A binder for this site on a VapC family toxin, from a type II toxin-antitoxin system of Thermoproteota, faced a mixed chemical problem. Greasy side chains on helices and loops lay among acidic ones, and covering the first kind risked burying the second without a partner.

Target sequence: MFTVVEYPPSLKYVPEVIYPTKRDYALAIKWQVMLRKRGSPLPAVDLLIAAIAFNRGMELVTLDKHFEAVKQVEPQLRIVNRV

Starting nanobody: QVQLVESGGGLVQAGDSLRLSCAASGRTDSIIMMAWFRQAPGKEREFVAAISWRRDSAYYADSVRGRFTISKDNAKNTVNLRMNSLKSEDTAIYYCAAARFYIRGYFTPEELYSYWGQGTQVTVSS

Every structure and verdict on binding below came from computer prediction, and none from experiment. Residues are numbered sequentially along each chain, not by an antibody scheme. Each mutant was compared with the parent, the best design up to that point. The first parent could not be placed reliably on the target.

## Mutant 1: T108G

T108G, in the binder's CDR3, was predicted to diminish binding. Glycine gives a loop more freedom, but neither version settled on the target, so no contact explained the loss.

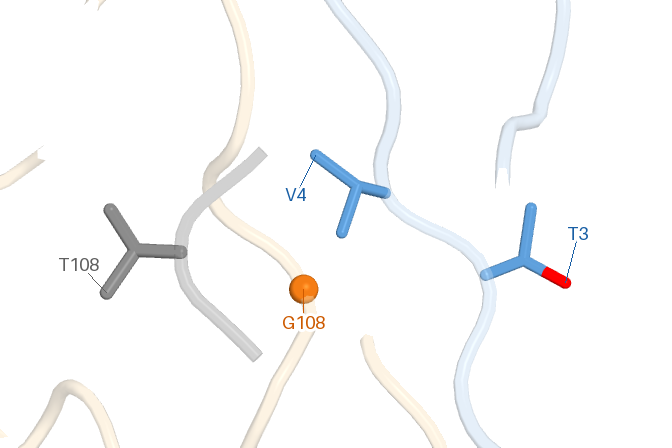
T108G near target Thr3 and Val4, with the old binder laid onto the new pose (old side chain gray, new orange, target residues blue). Throughout, dashed lines are the polar contacts of just the one model drawn; the text goes by what most predictions agree on, which may be fewer bonds.

## Mutant 2: I32L

The CDR1 edit I32L left predicted binding about the same. It exchanged one hydrophobic isomer for another, the pose stayed uncertain, and the parent was kept.

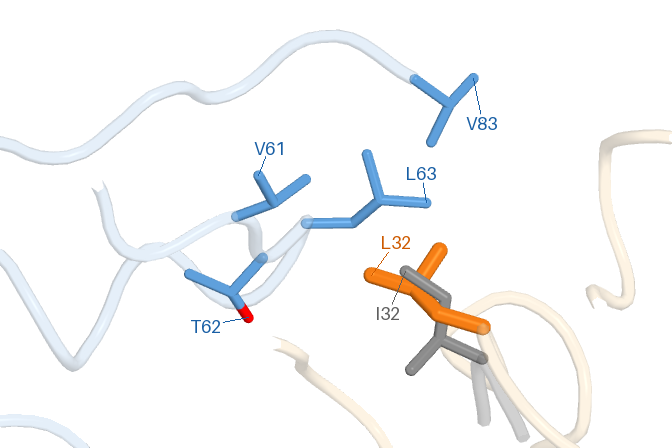
I32L with target Val61, Thr62, Leu63 and Val83.

## Mutant 3: R100L and Y102P

Together, R100L and Y102P were predicted to diminish binding. CDR3 gave up a positive charge, an aromatic ring and a backbone NH, but without a dependable pose none could be blamed.

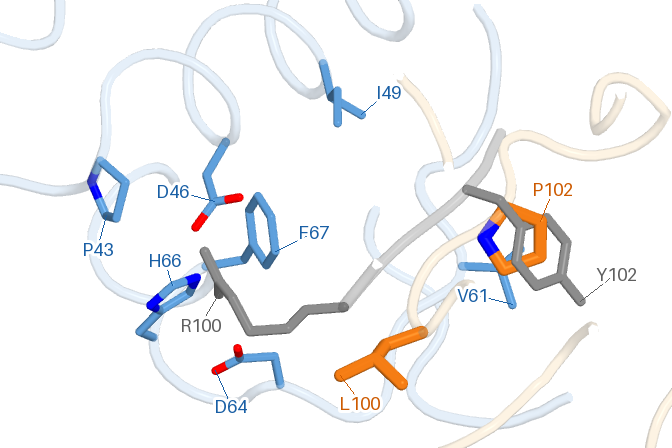
R100L and Y102P with target residues including Asp46, Val61 and Asp64.

## Mutant 4: G105I and F107Y

Pairing G105I with F107Y lowered predicted binding. These CDR3 edits added branched bulk and a hydroxyl group. The model again found no convincing placement, leaving the cause open.

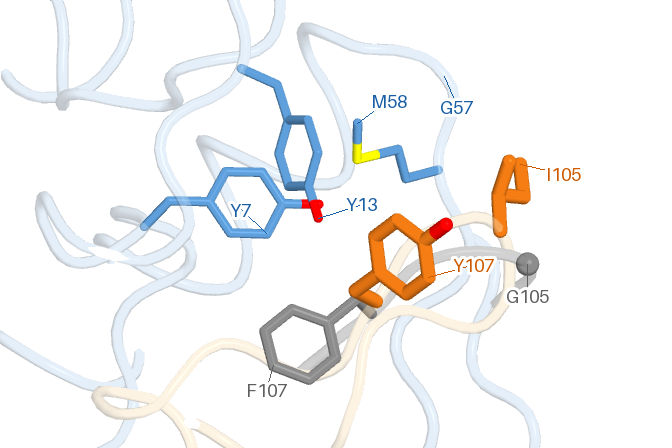
G105I and F107Y near target Tyr7, Tyr13, Gly57 and Met58, with the old binder laid onto the new pose.

## Mutant 5: F101K and L112F

F101K and L112F, both in CDR3, were predicted to boost binding, and a credible pose emerged. Binder Lys101 formed a salt bridge with target Asp46 while lying against Ile49 and Phe67. Binder Phe112 also rested on Ile49.

Lysine plausibly suited this spot because its hydrocarbon stem can cover greasy groups while its tip meets an acid. The edits shared the credit, and the mutant became the parent.

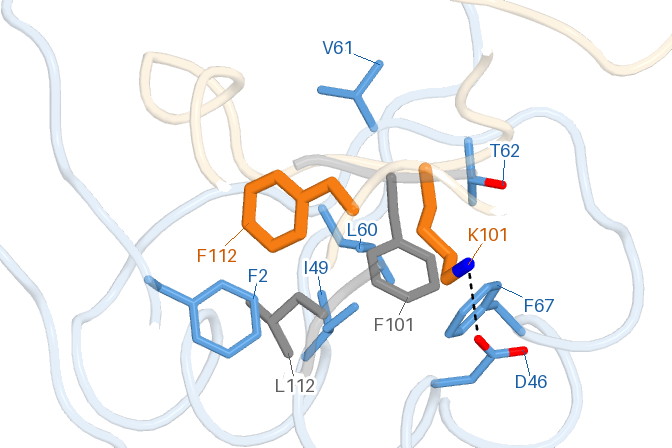
F101K and L112F with target residues including Asp46, Ile49 and Phe67.

## Mutant 6: R100T and K101Y

With R100T and K101Y, predicted binding fell sharply. In the parent, binder Arg100 had paired with target Asp64 and made a backbone hydrogen bond to Thr62, while Lys101 had paired with Asp46. The mutant had no reliable pose, perhaps because neither neutral replacement could balance an aspartate.

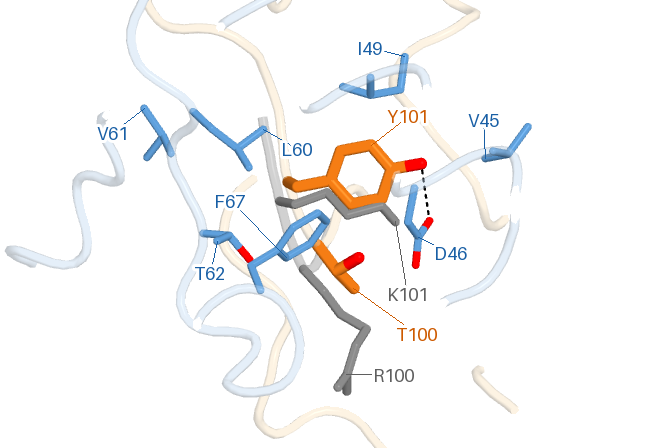
R100T and K101Y with target residues including Asp46, Ile49, Thr62 and Phe67.

## Mutant 7: F107L

F107L was predicted to diminish binding. Binder Phe107 had leaned on target Tyr7, whereas leucine met Leu11 in a shifted pose. The smaller aliphatic group may have been a poor substitute for the ring, and the parent stayed.

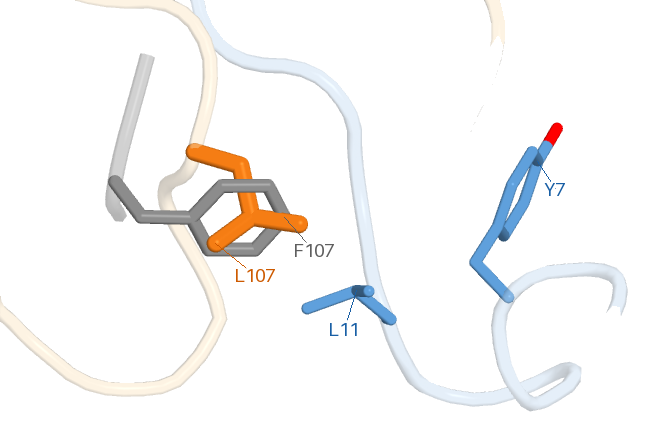
F107L with target Tyr7 and Leu11.

## Mutant 8: R100Y and I103Y

A large drop in predicted binding followed R100Y and I103Y. Binder Ile103 had nestled among target Ile49, Ile52, Ala53 and Met58, and the mutant could no longer be placed with confidence. Tyrosine may have crowded that hydrophobic patch, though Arg100's salt bridge to target Asp64 was removed at the same time.

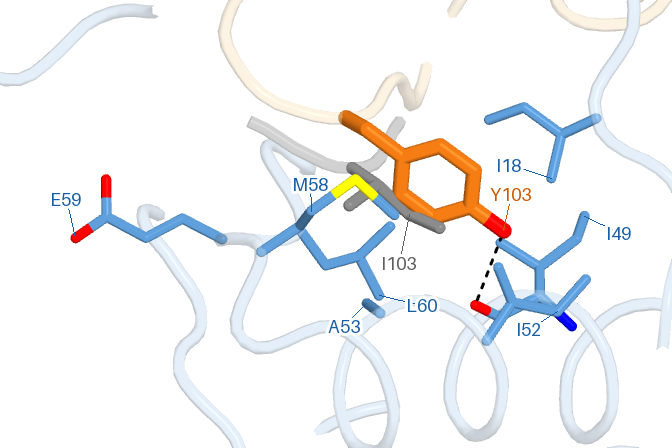
I103Y with target residues including Ile49, Ile52, Ala53 and Met58.

## Mutant 9: Y59S

The CDR2 edit Y59S was predicted to boost binding. Binder Tyr59 had stacked against target Tyr7 and hydrogen-bonded to it, while serine made no lasting contact. As the pose moved, binder Phe107 also left Tyr7, Arg100 packed against target Asp64, and Phe112 reached Val45.

Losing the ring may have freed the nanobody to sit better elsewhere. This mutant became the parent.

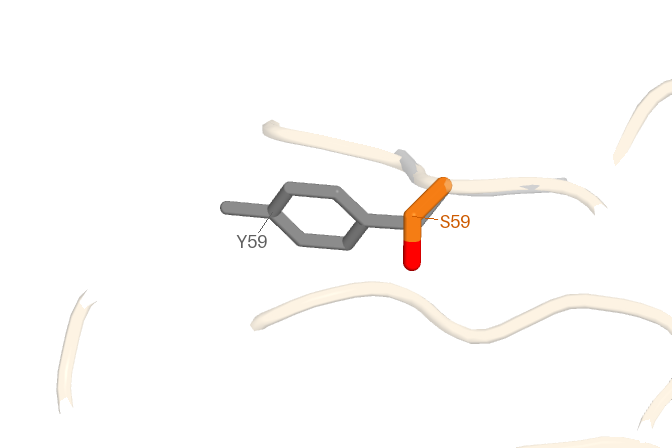
Y59S, with the old binder laid onto the new pose and no target residue close enough to draw.

## Mutant 10: T108G

On this parent, T108G was again predicted to diminish binding. Binder Thr108 had lacked a steady partner, and glycine only grazed target Val17. In the shifted pose, binder Ile32 gained target Val83 but Arg100 lost its packing on Asp64, possibly an unfavorable trade.

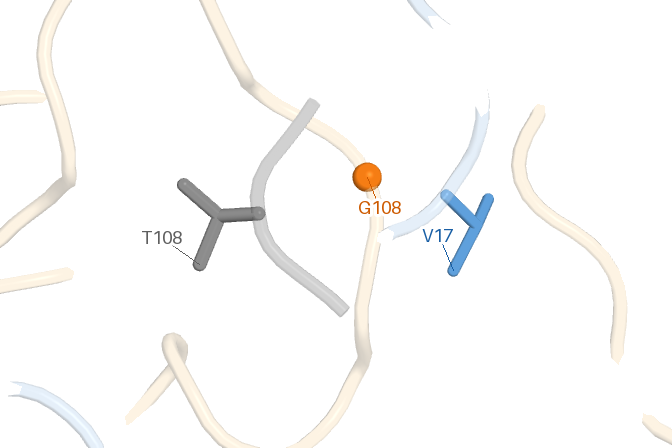
T108G with target Val17, the old binder laid onto the new pose.

## Mutant 11: R54E

R54E, in CDR2, was predicted to diminish binding greatly. Binder Arg54 had lain against target Val83, and with glutamate the pose became unreliable. That contact alone did not explain so large a loss.

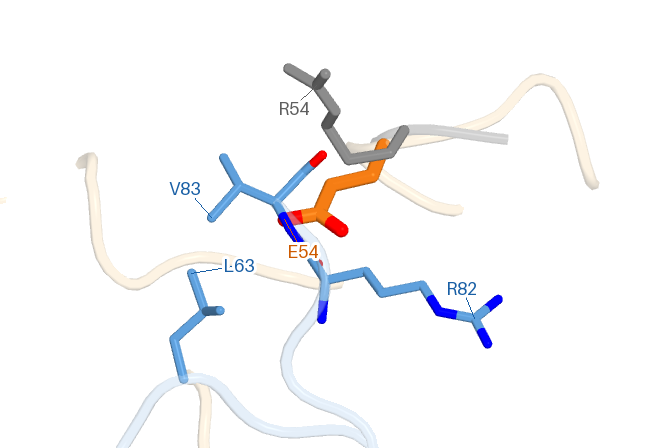
R54E near target Leu63, Arg82 and Val83, with the mutant laid onto the parent's pose.

## Mutant 12: E111I

Predicted binding rose with the CDR3 edit E111I. Binder Glu111 had only brushed target Val45, whereas isoleucine packed against Val45 and Ile49. The pose adjusted, bringing binder Pro109 onto target Ile18 and taking Phe112 off Val45.

A nonpolar side chain probably suited this greasy helix face better than a carboxylate, which is costly to strip of water. The edit was carried forward.

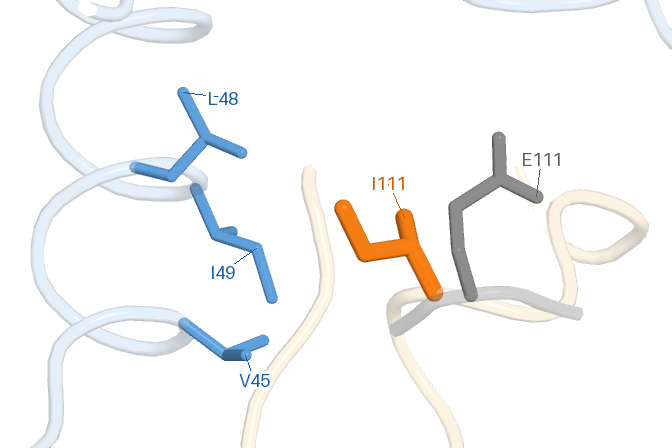
E111I with target Val45, Leu48 and Ile49, the old binder laid onto the new pose.

## Mutant 13: R54E and T108G

Combined, R54E and T108G were predicted to boost binding. Binder residue 54 moved from target Val83 to Val61. Binder Thr108 had rested on target Pro15, but Gly108 formed a backbone-to-backbone hydrogen bond with Ile18, and Phe107 made another with Glu16. Binder Arg104 gained target Val80 and Tyr106 gained Val17, while Ile111 left Val45.

Glycine may have let CDR3 align with the target's backbone in this new pose. Each edit alone had lowered predicted binding in earlier parents, so the gain could reflect their pairing, the presence of Ile111, or both. The mutant became the parent.

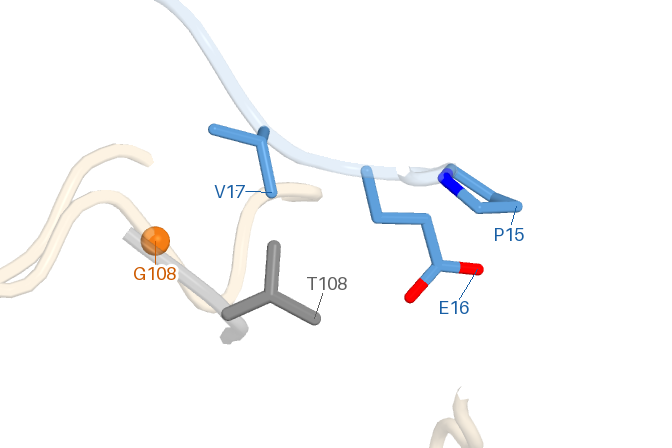
T108G with target Pro15, Glu16 and Val17.

## Mutant 14: Y102W and Y106K

Y102W with Y106K was predicted to diminish binding severely, and no trustworthy pose remained. Binder Tyr102 had packed on target Val61 and hydrogen-bonded to its backbone. Tyr106 had covered target Glu16, Val17, Ile18 and Met58. Tryptophan may have been too bulky, or lysine a poor cover for that largely nonpolar surface.

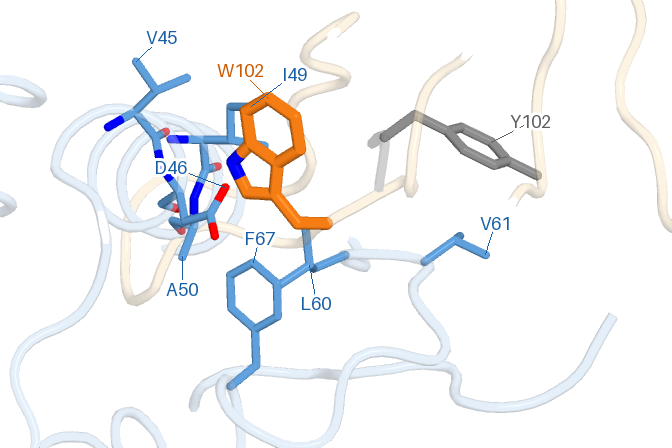
Y102W near target residues including Ile49, Leu60 and Val61, with the mutant laid onto the parent's pose.

## Mutant 15: F107Y

F107Y alone caused a steep fall in predicted binding. Binder Phe107 had packed on target Glu16 and bonded to its backbone, but the tyrosine version had no dependable pose. The added hydroxyl may have lacked room or a partner, although the known contacts did not show why.

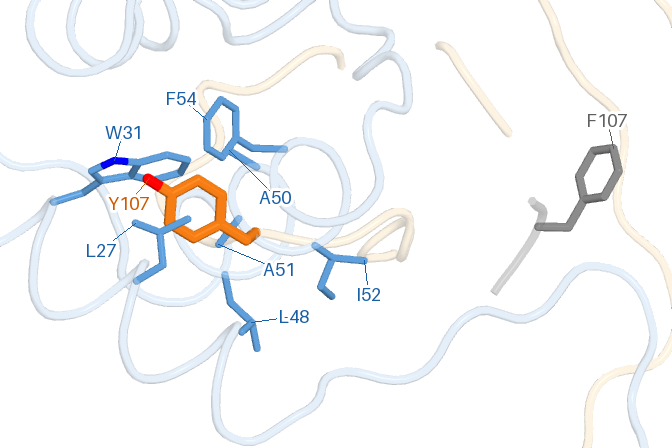
F107Y near target residues including Leu27, Trp31 and Phe54, with the mutant laid onto the parent's pose.

## Mutant 16: S59E and R100G

S59E and R100G made little difference to predicted binding. Binder Ser59 had hydrogen-bonded to target Glu16, whereas glutamate merely skimmed Tyr13. Gly100 lost arginine's salt bridge and packing with target Asp64 but kept the backbone bond to Thr62. In the altered pose, binder Arg104 gained target Val61, Tyr106 left Val17, and Phe107 left Glu16.

The Asp64 salt bridge therefore seemed dispensable here, which cautioned against blaming earlier losses on it alone. The parent was retained.

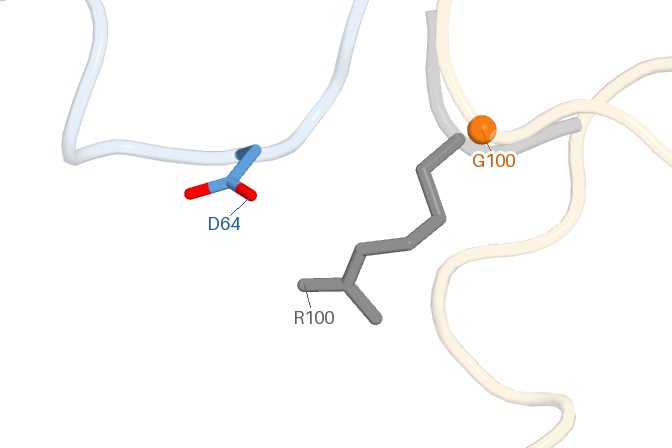
R100G with target Asp64.

## Mutant 17: R100P and Y102Q

R100P plus Y102Q was predicted to diminish binding markedly, leaving no credible pose. Binder Arg100 and Tyr102 had made backbone hydrogen bonds to target Thr62 and Val61. Proline, unlike glycine, is rigid and lacks a backbone NH, so it may have disrupted that pairing. Glutamine also removed the ring that had covered Val61, and the two effects could not be separated.

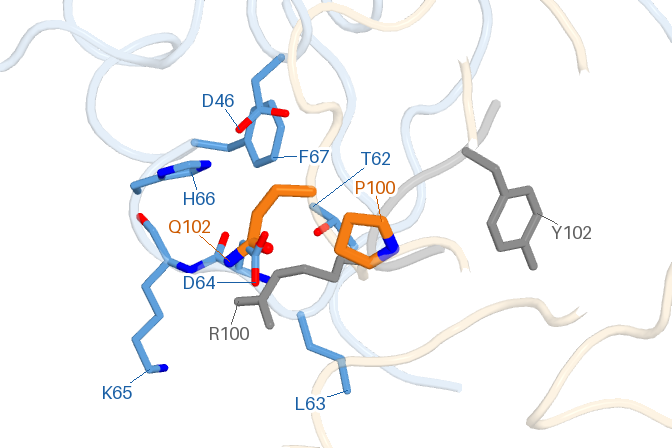
R100P and Y102Q near target residues including Thr62, Leu63 and Asp64, with the mutant laid onto the parent's pose.

## What this target wanted

The best design was mutant 13, carrying R54E, Y59S, F101K, T108G, E111I and L112F. It had a confidently modelled interface and was predicted to bind far better than the start.

Final sequence: QVQLVESGGGLVQAGDSLRLSCAASGRTDSIIMMAWFRQAPGKEREFVAAISWERDSASYADSVRGRFTISKDNAKNTVNLRMNSLKSEDTAIYYCAAARKYIRGYFGPEIFYSYWGQGTQVTVSS

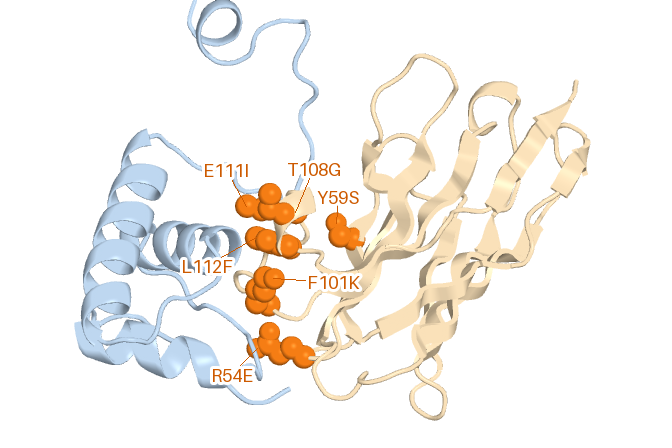
The whole final complex, with the target pale blue, the binder pale orange and side chains that differ from the start as orange spheres.

The predictions favored an interface carried mainly by CDR3. Against the target's helices, they favored binder Lys101 to meet Asp46, and hydrophobic side chains at binder positions 103, 111 and 112 around target Ile49.

Along the target's loops, they favored backbone hydrogen bonds from binder residues 100, 102 and 104 to target Thr62, Val61 and Glu59, and from 107 and 108 to Glu16 and Ile18. Binder Tyr102, Tyr106 and Phe107 added aromatic cover, and Arg104 paired with target Glu59. Outside CDR3, binder Ile32 and Trp53 covered target Val83, and serine was preferred to tyrosine at binder position 59. Binder Glu54 and Gly108 were favored only when introduced together, with Ile111 already present.

The predictions argued against glutamate at binder position 111 and leucine or tyrosine at 107. More tentatively, since these came in paired edits, they discouraged proline at 100 or 102, larger rings at 102 or 103, a neutral residue at 101 and lysine at 106.